# Side-chain replacements in a minibinder for a DUF427 protein

The target is a bacterial DUF427 domain-containing protein.

Target sequence: MNRKIGEARHVGPDMTSRPVLEPTAEHPITVTPTGRHVTVRVNGTVIAETDDALTLKEASYPPVQYIPLADVDGSVLRRSDTTTYCPYKGEANYYSLEFGSGSEGAALDDAIWTYEQPYPAVADIAGRVAFYPDKAEITVA

Starting binder sequence: RTYEEIYKEVEKKFKENRNDIEKLKEFLRKMGLKEEDVEKYAKKALKSPQYFNKLVDKIFELQ

Predicted starting complex, target first:
């Protein structure tokens, strides 16, 4: 009988089924310095601010700002156990945003992602986080 | 079907129909998504590689 009991299903495929793909002309990825001041706000509150962001451009998606984790207000971050997988970038880990005291605080689940061990094509985003634009206001000045 | 095959199929469908949200929703229903996920992912995965990756993971789990 199969004794494997239900595993968490918020993660991508296991290691044996995880394809690793290199960027191509059909799925290009570039990572370049943003060169501008980046500010991230939630409900008007600045929670991140940096001059050291990287812009990741992938395929036909809008550009994504990757902000040094050190430039994010750590007091509102809560590590999540959610993961996802990208065959080009690797496994993503997540943070939630939590404001206010304990159980009465407001929370934005899985609002921030990071690639702690990014694949070589995007190695420069290591140590950086990105924000969902529908959960945070991102300004590039 | 492998993860790579599903990833490529979903990517192609979204690229080909980026301006036809109803066709994307029909595709997601065909893949077995519940209606709440169809509504959530049809628009969000067009604009966000992170939502796209979540979508592919969900489709893979249904296969």
């Amino acid at each position: 009988m199969n004794r494997k009991i239900g595993e968490a299903r918020h993660v991508g495929p296991d290691m044996t089924s995880r394809p690793v793909l290199e960027p191509t002309a059909e799925h290009p990825i570039t990572v370049t310095p943003t060169g501008r001041h980046v500010t991230v706000r939630v409900n008007g509150t600045v929670i991140a601010e940096t001059d050291d962001a990287l812009t990741l451009k992938e395929a036909s998606y809008p550009p994504v700002q990757y902000i040094p984790l050190a430039d994010v207000d750590g007091s509102v971050l809560r590590r999540s156990d959610t993961t996802t997988y990208c065959p080009y970038k690797g496994e993503a880990n997540y943070y939630s945003l939590e404001f206010g005291s304990g159980s009465e605080g407001a929370a934005l689940d899985d609002a921030i992602w990071t690639y702690e061990q990014p694949y070589p094509a995007v190695a420069d985003i290591a140590g950086r986080v990105a924000f969902y634009p529908d959960k945070a206001e991102i300004t590039v000045a | 079907r492998t993860y790579e095959e599903i990833y490529k199929e979903v990517e192609k469908k979204f690229k080909e129909n980026r301006n036809d949200i109803e066709k994307l929703k029909e595709f997601l229903r065909k893949m077995g998504l519940k209606e709440e996920d169809v509504e959530k992912y049809a628009k969000k995965a067009l604009k966000s590689p992170q939502y796209f990756n979540k979508l592919v993971d969900k489709i893979f789990e249904l296969q």

Every structure and binding outcome described here is a computational prediction, not a measurement.

## Y51V

Q: Binder Y51, in helix 4, rests against target Y132 and D134 and hydrogen-bonds to the latter. True or false: Y51V would cost some predicted binding.

A: True, predicted binding drops, so the starting sequence remains the working design. Valine makes no lasting contact, and binder Q50 loses its hydrogen bonds to target Y94 and Y115. The short side chain probably cannot reach the surface that tyrosine covers.

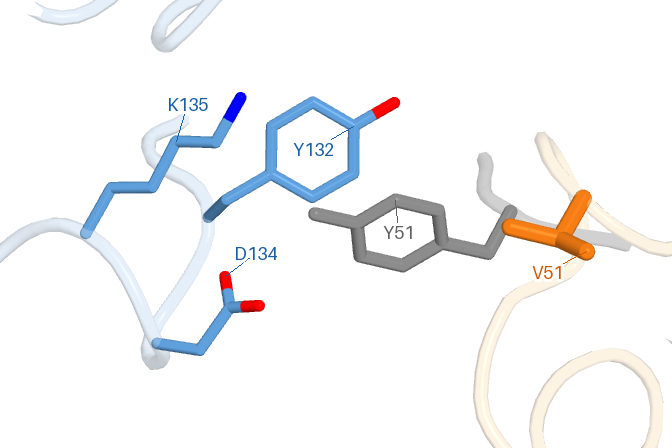
Y51V near target Y132, D134 and K135, with the old side chain gray, the new one orange and target residues blue. Throughout, dashed lines are the polar contacts of just the one model drawn; the text counts only contacts that most of the models share.

## K30E

Q: Binder K30, in helix 2, has no persistent contact with the target. Is K30E predicted to bind more strongly or more weakly than the working design?

A: Neither; it is modelled about on par, and K30 stays. Glutamate also finds no partner, which may be why reversing the charge matters little.

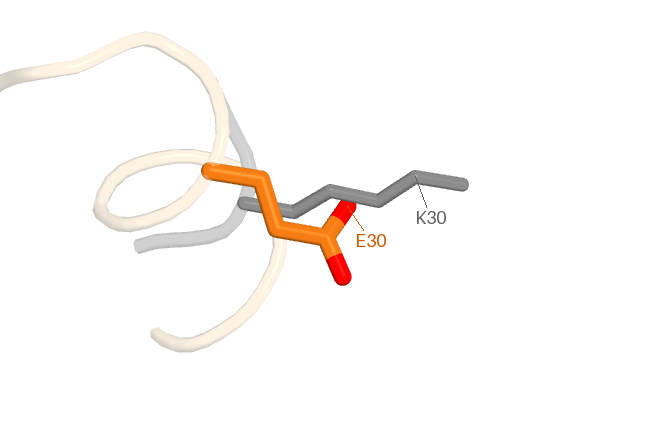
K30E, with no target residue close enough to draw.

## P49W

Q: Binder P49, in helix 4, lies against target Y61. Is P49W likely to harm binding?

A: Yes, the predicted harm is large, and proline stays. Tryptophan touches target H27, E58 and Y61 and hydrogen-bonds to E58, while the backbone of binder A45 gains a hydrogen bond to target Y61. However, binder Y7 leaves target Y88, and binder E11 loses its hydrogen bond to target H27. Fitting the bulky ring seems to come at the expense of helix 1.

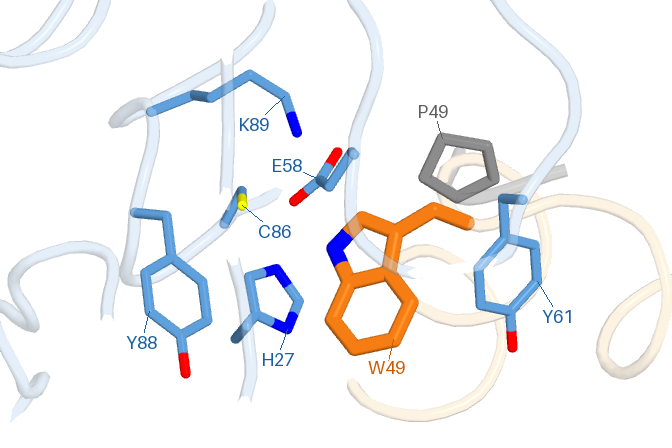
P49W among target H27, E58, Y61 and Y88.

## Q50M

Q: Binder Q50, in helix 4, hydrogen-bonds to target Y94 and Y115 and sits against W113 and Y132. True or false: Q50M would weaken predicted binding.

A: False; predicted binding improves, and this variant becomes the working design. Methionine nestles against target W113, Y115 and Y132. The glutamine's hydrogen bonds are gone, as are binder Y51's contacts with target D134. A flexible, nonpolar side chain apparently suits this aromatic cluster well enough to outweigh those losses.

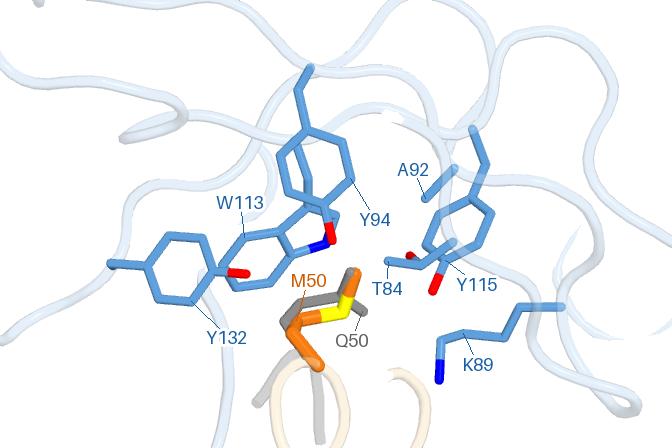
Q50M among target Y94, W113, Y115 and Y132.

## V10A/K44E

Q: Binder V10, in helix 1, has no regular target partner, while K44, in helix 3, forms a salt bridge with target D134. Is V10A/K44E expected to be a stronger or weaker binder than the working design?

A: Stronger, by prediction, and both replacements are carried forward. A10 remains out of contact, and E44 puts a negative charge near target D134, which would normally be unfavorable. The contacts do not explain the gain, and neither replacement can be credited alone.

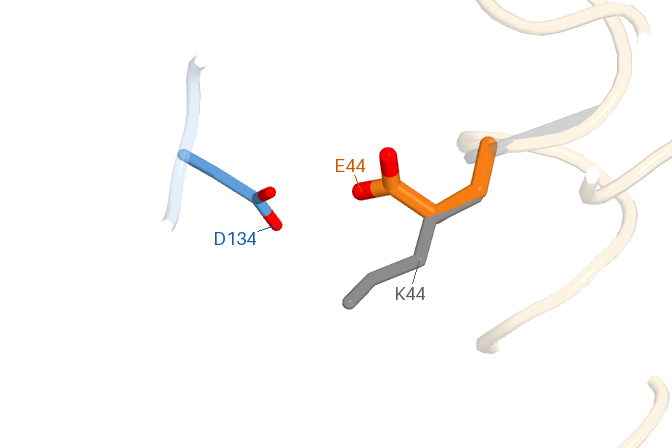
K44E beside target D134.

## F52D

Q: Binder F52, in helix 4, only grazes target Y61. Is F52D likely to be harmful to binding?

A: Yes, it is predicted to be very harmful, and F52 stays. The variant cannot be placed reliably on the target, so its contacts are unknown. Phenylalanine may support the binder's own fold in a way that a small, charged aspartate cannot.

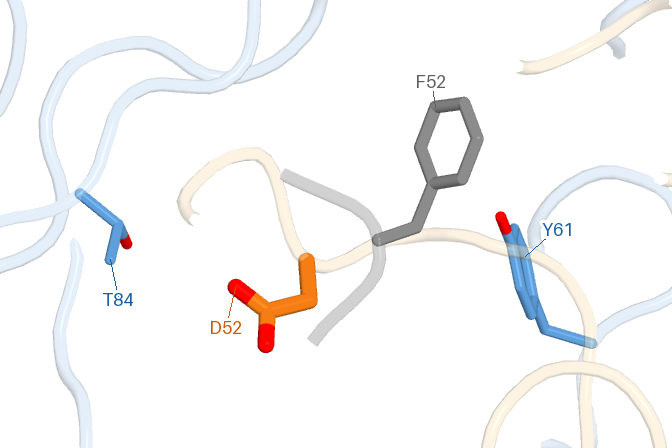
F52D laid onto the working design's pose, near target Y61 and T84.

## E4I

Q: Binder E4, in helix 1, leans on target P19. True or false: E4I would sacrifice some predicted binding.

A: True, modelled binding falls, and E4 is kept. Isoleucine reaches both target P19 and L21, but binder Y3 separates from target P13, and binder K54 and D57 lose their contacts with target H10. The added nonpolar contact may shift the binder away from more useful ones.

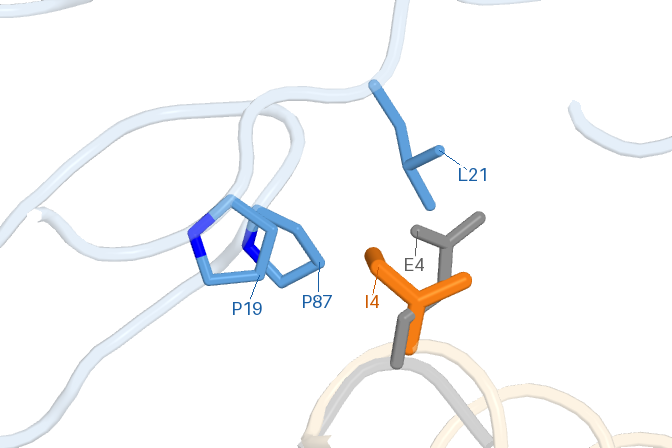
E4I near target P19, L21 and P87.

## K47F

Q: Binder K47, in helix 3, brushes target Y61 and P62. Is K47F modelled as a stronger or weaker binder than the working design?

A: Much weaker in the prediction, so lysine stays. Phenylalanine meets the same residues just as lightly, while binder K54 and D57 lose hold of target H10. The ring appears to gain nothing locally, though why it disturbs helix 4 is unclear.

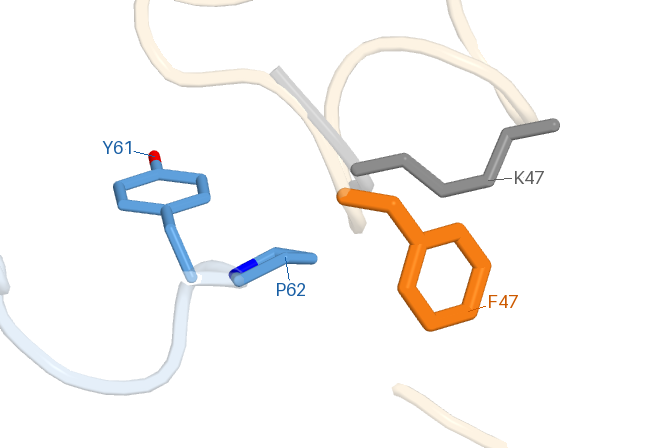
K47F beside target Y61 and P62.

## K54E

Q: Binder K54, in helix 4, lies against target H10 and T84. Is K54E likely to hurt binding?

A: No, it is predicted to help, and it joins the working design. Glutamate forms a salt bridge with target R9 and a hydrogen bond to target Y132. An acid probably complements the nearby arginine better than a positively charged lysine does.

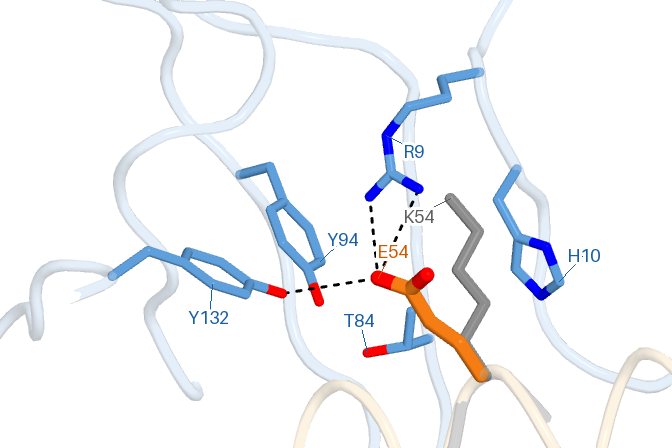
K54E among target R9, H10, T84 and Y132.

## A45G

Q: Binder A45, in helix 3, makes only glancing contact with target Y61. True or false: A45G would reduce predicted binding.

A: False; predicted binding is about the same, and the working design keeps alanine. Glycine skims target Y61 too, suggesting that the methyl group adds little to the interface.

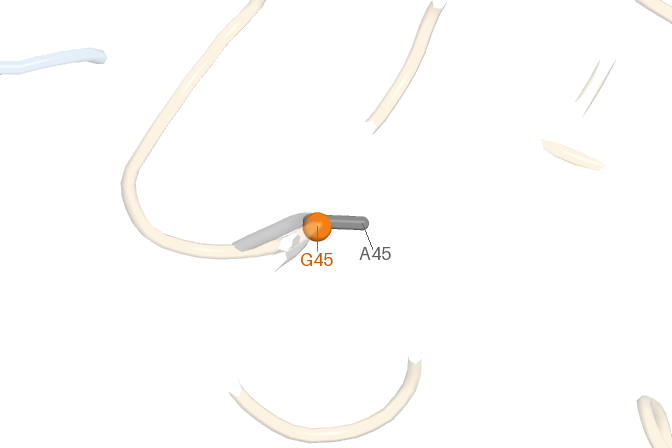
A45G, with no target residue near enough to show.

## E54D

Q: Binder E54 pairs with target R9 and hydrogen-bonds to target Y132. Is E54D expected to bind more strongly or more weakly than the working design?

A: Far more weakly, as computed, so glutamate stays. Aspartate loses both interactions and only grazes target H10 and T84, while binder F60 leaves target S17. The charge is unchanged, but a side chain one carbon shorter probably cannot reach its partners.

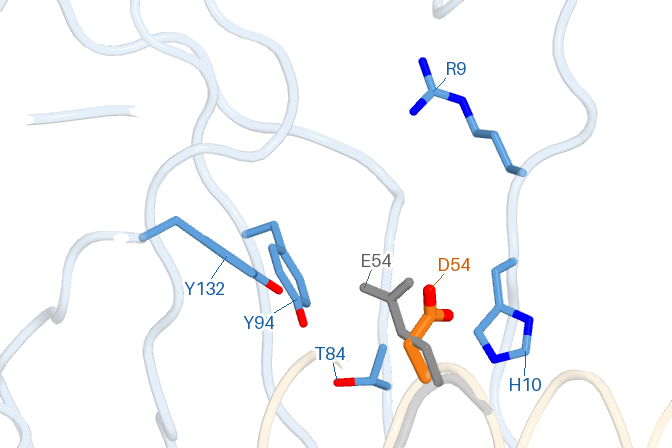
E54D near target R9, H10, T84 and Y132.

## E54V/F60Y

Q: Binder E54 engages target R9 and Y132, while F60, further along helix 4, rests on target P13 and S17. Is E54V/F60Y likely to harm binding?

A: Yes, harm is predicted, and neither replacement is kept. Valine sits against target H10 and T84, tyrosine only skims target S17, and binder E4 gains contact with target L21. The missing polar bonds at position 54, the looser fit at 60, or both could be responsible.

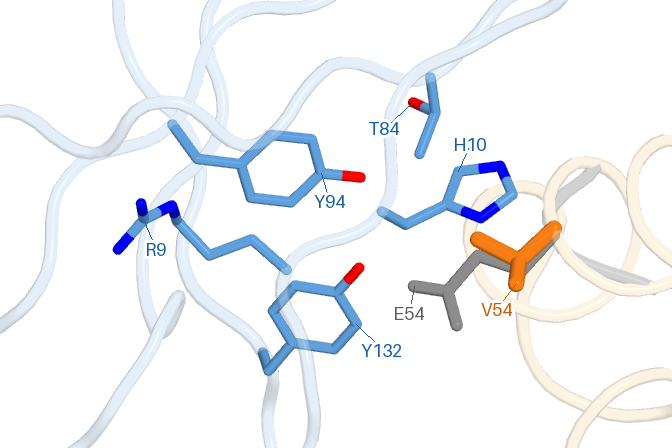
E54V among target R9, H10, T84 and Y132.

## L46Y

Q: Binder L46, in helix 3, scarcely reaches target Y61. True or false: L46Y would cost some modelled binding.

A: False; modelled binding holds roughly level, and leucine stays. Tyrosine is just as marginal against target Y61, and binder K40 comes near the similarly charged target R9. This position seems too peripheral for a ring to help.

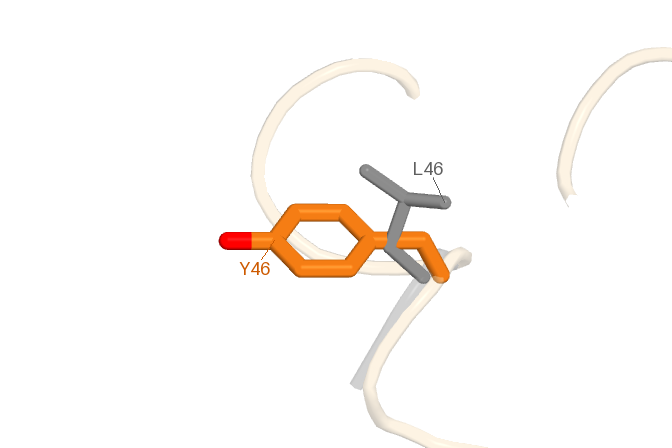
L46Y, with no target residue within drawing distance.

## F52Y/E54Y

Q: In helix 4, binder F52 brushes target Y61, and binder E54 bonds with target R9 and Y132. Is F52Y/E54Y predicted to be a stronger or weaker binder than the working design?

A: Much weaker, by prediction, and the pair is dropped. Y52 still hardly meets target Y61, while Y54 lies against target H10 without either of glutamate's bonds. Their loss is a plausible cause, as in other variants at position 54, but the added hydroxyl at 52 may also contribute.

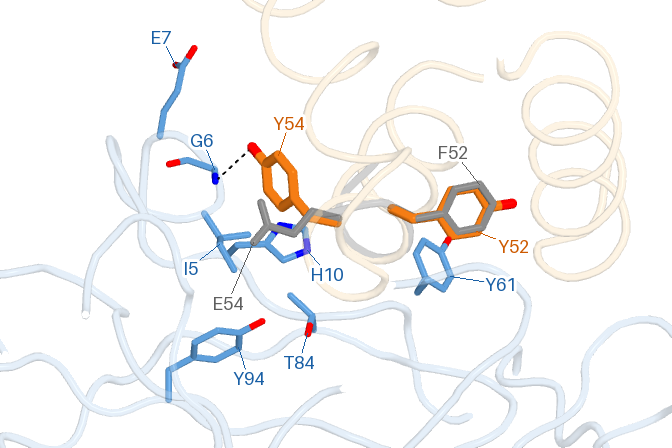
F52Y/E54Y near target H10, Y61, T84 and Y94.

## Y7S

Q: Binder Y7, in helix 1, covers target P87 and Y88. Is Y7S likely to damage binding?

A: Yes, computed binding declines, and tyrosine stays. Serine only grazes target P87. Binder E11 settles against target H27, but binder Y51 loses its hydrogen bond to target D134, which the working design has by now regained. Serine is probably too small to replace the packing between rings.

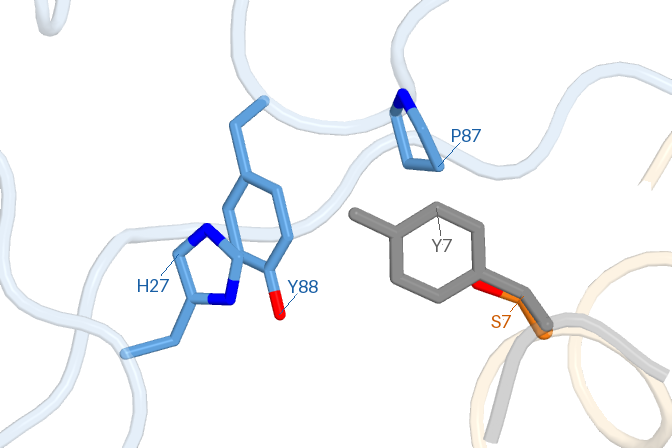
Y7S beside target H27, P87 and Y88.

## Y51Q/F52A

Q: Binder Y51 rests on target Y132 and hydrogen-bonds to target D134, while its neighbor F52 skims target Y61. True or false: Y51Q/F52A would lower predicted binding.

A: True, the predicted loss is large, and the working design stands. Glutamine finds no stable partner, and alanine remains marginal against target Y61. Binder E54 loses its salt bridge to target R9, and binder D57 and F60 lose their hold on target H10 and S17, respectively. Removing both rings may unseat helix 4, though their shares cannot be separated.

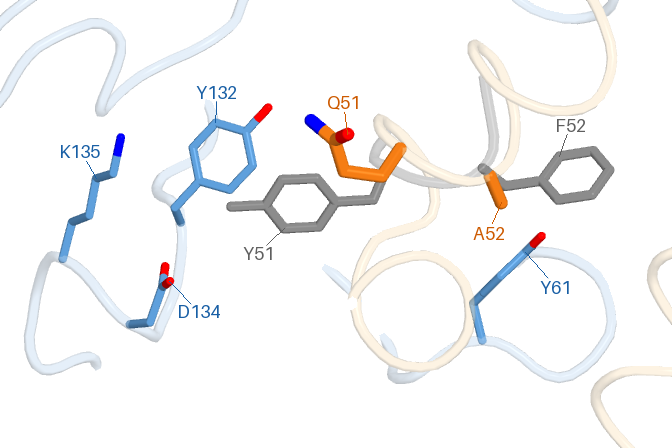
Y51Q/F52A near target Y61, Y132, D134 and K135.

## V10A/K44E/Q50M/K54E

The best design overall carries these four replacements. It is predicted to bind far better than the starting design, with a confidently modelled interface.

Final sequence: RTYEEIYKEAEKKFKENRNDIEKLKEFLRKMGLKEEDVEKYAKEALKSPMYFNELVDKIFELQ

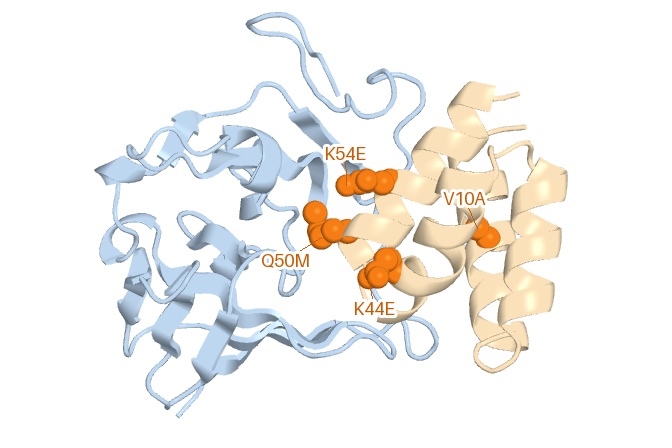
The final complex, with the target pale blue, the binder pale orange and side chains that differ from the start as orange spheres.

## What the target wants from a binder

The predictions favor an interface carried by helices 4 and 1. Binder position 50 does better with nonpolar methionine than with glutamine against target W113, Y115 and Y132. Position 54 favors glutamate, apparently for having both the charge and the length to engage target R9 and Y132. Tyrosine is favored at binder position 51, against target Y132, and at 7, against target P87 and Y88.

Around these, the modelled interface uses compact binder P49 on target Y61, aromatic binder Y3 and F60 near target P13, and binder E4 on target P19. Polar binder N53 rests on target Y85 and C86, and acidic binder E11 and D57 hydrogen-bond to target H27 and H10, respectively. Binder A10 and E44 are supported only as a pair.

The predictions argue against tryptophan at binder position 49, phenylalanine at 47, isoleucine at 4, and shortened side chains at 7, 51 or 54. They also favor keeping F52, despite its faint contact. The replacements tried at 30, 45 and 46 make little difference. New local contacts are best judged alongside the whole interface, since here they can come with losses elsewhere and weaker predicted binding.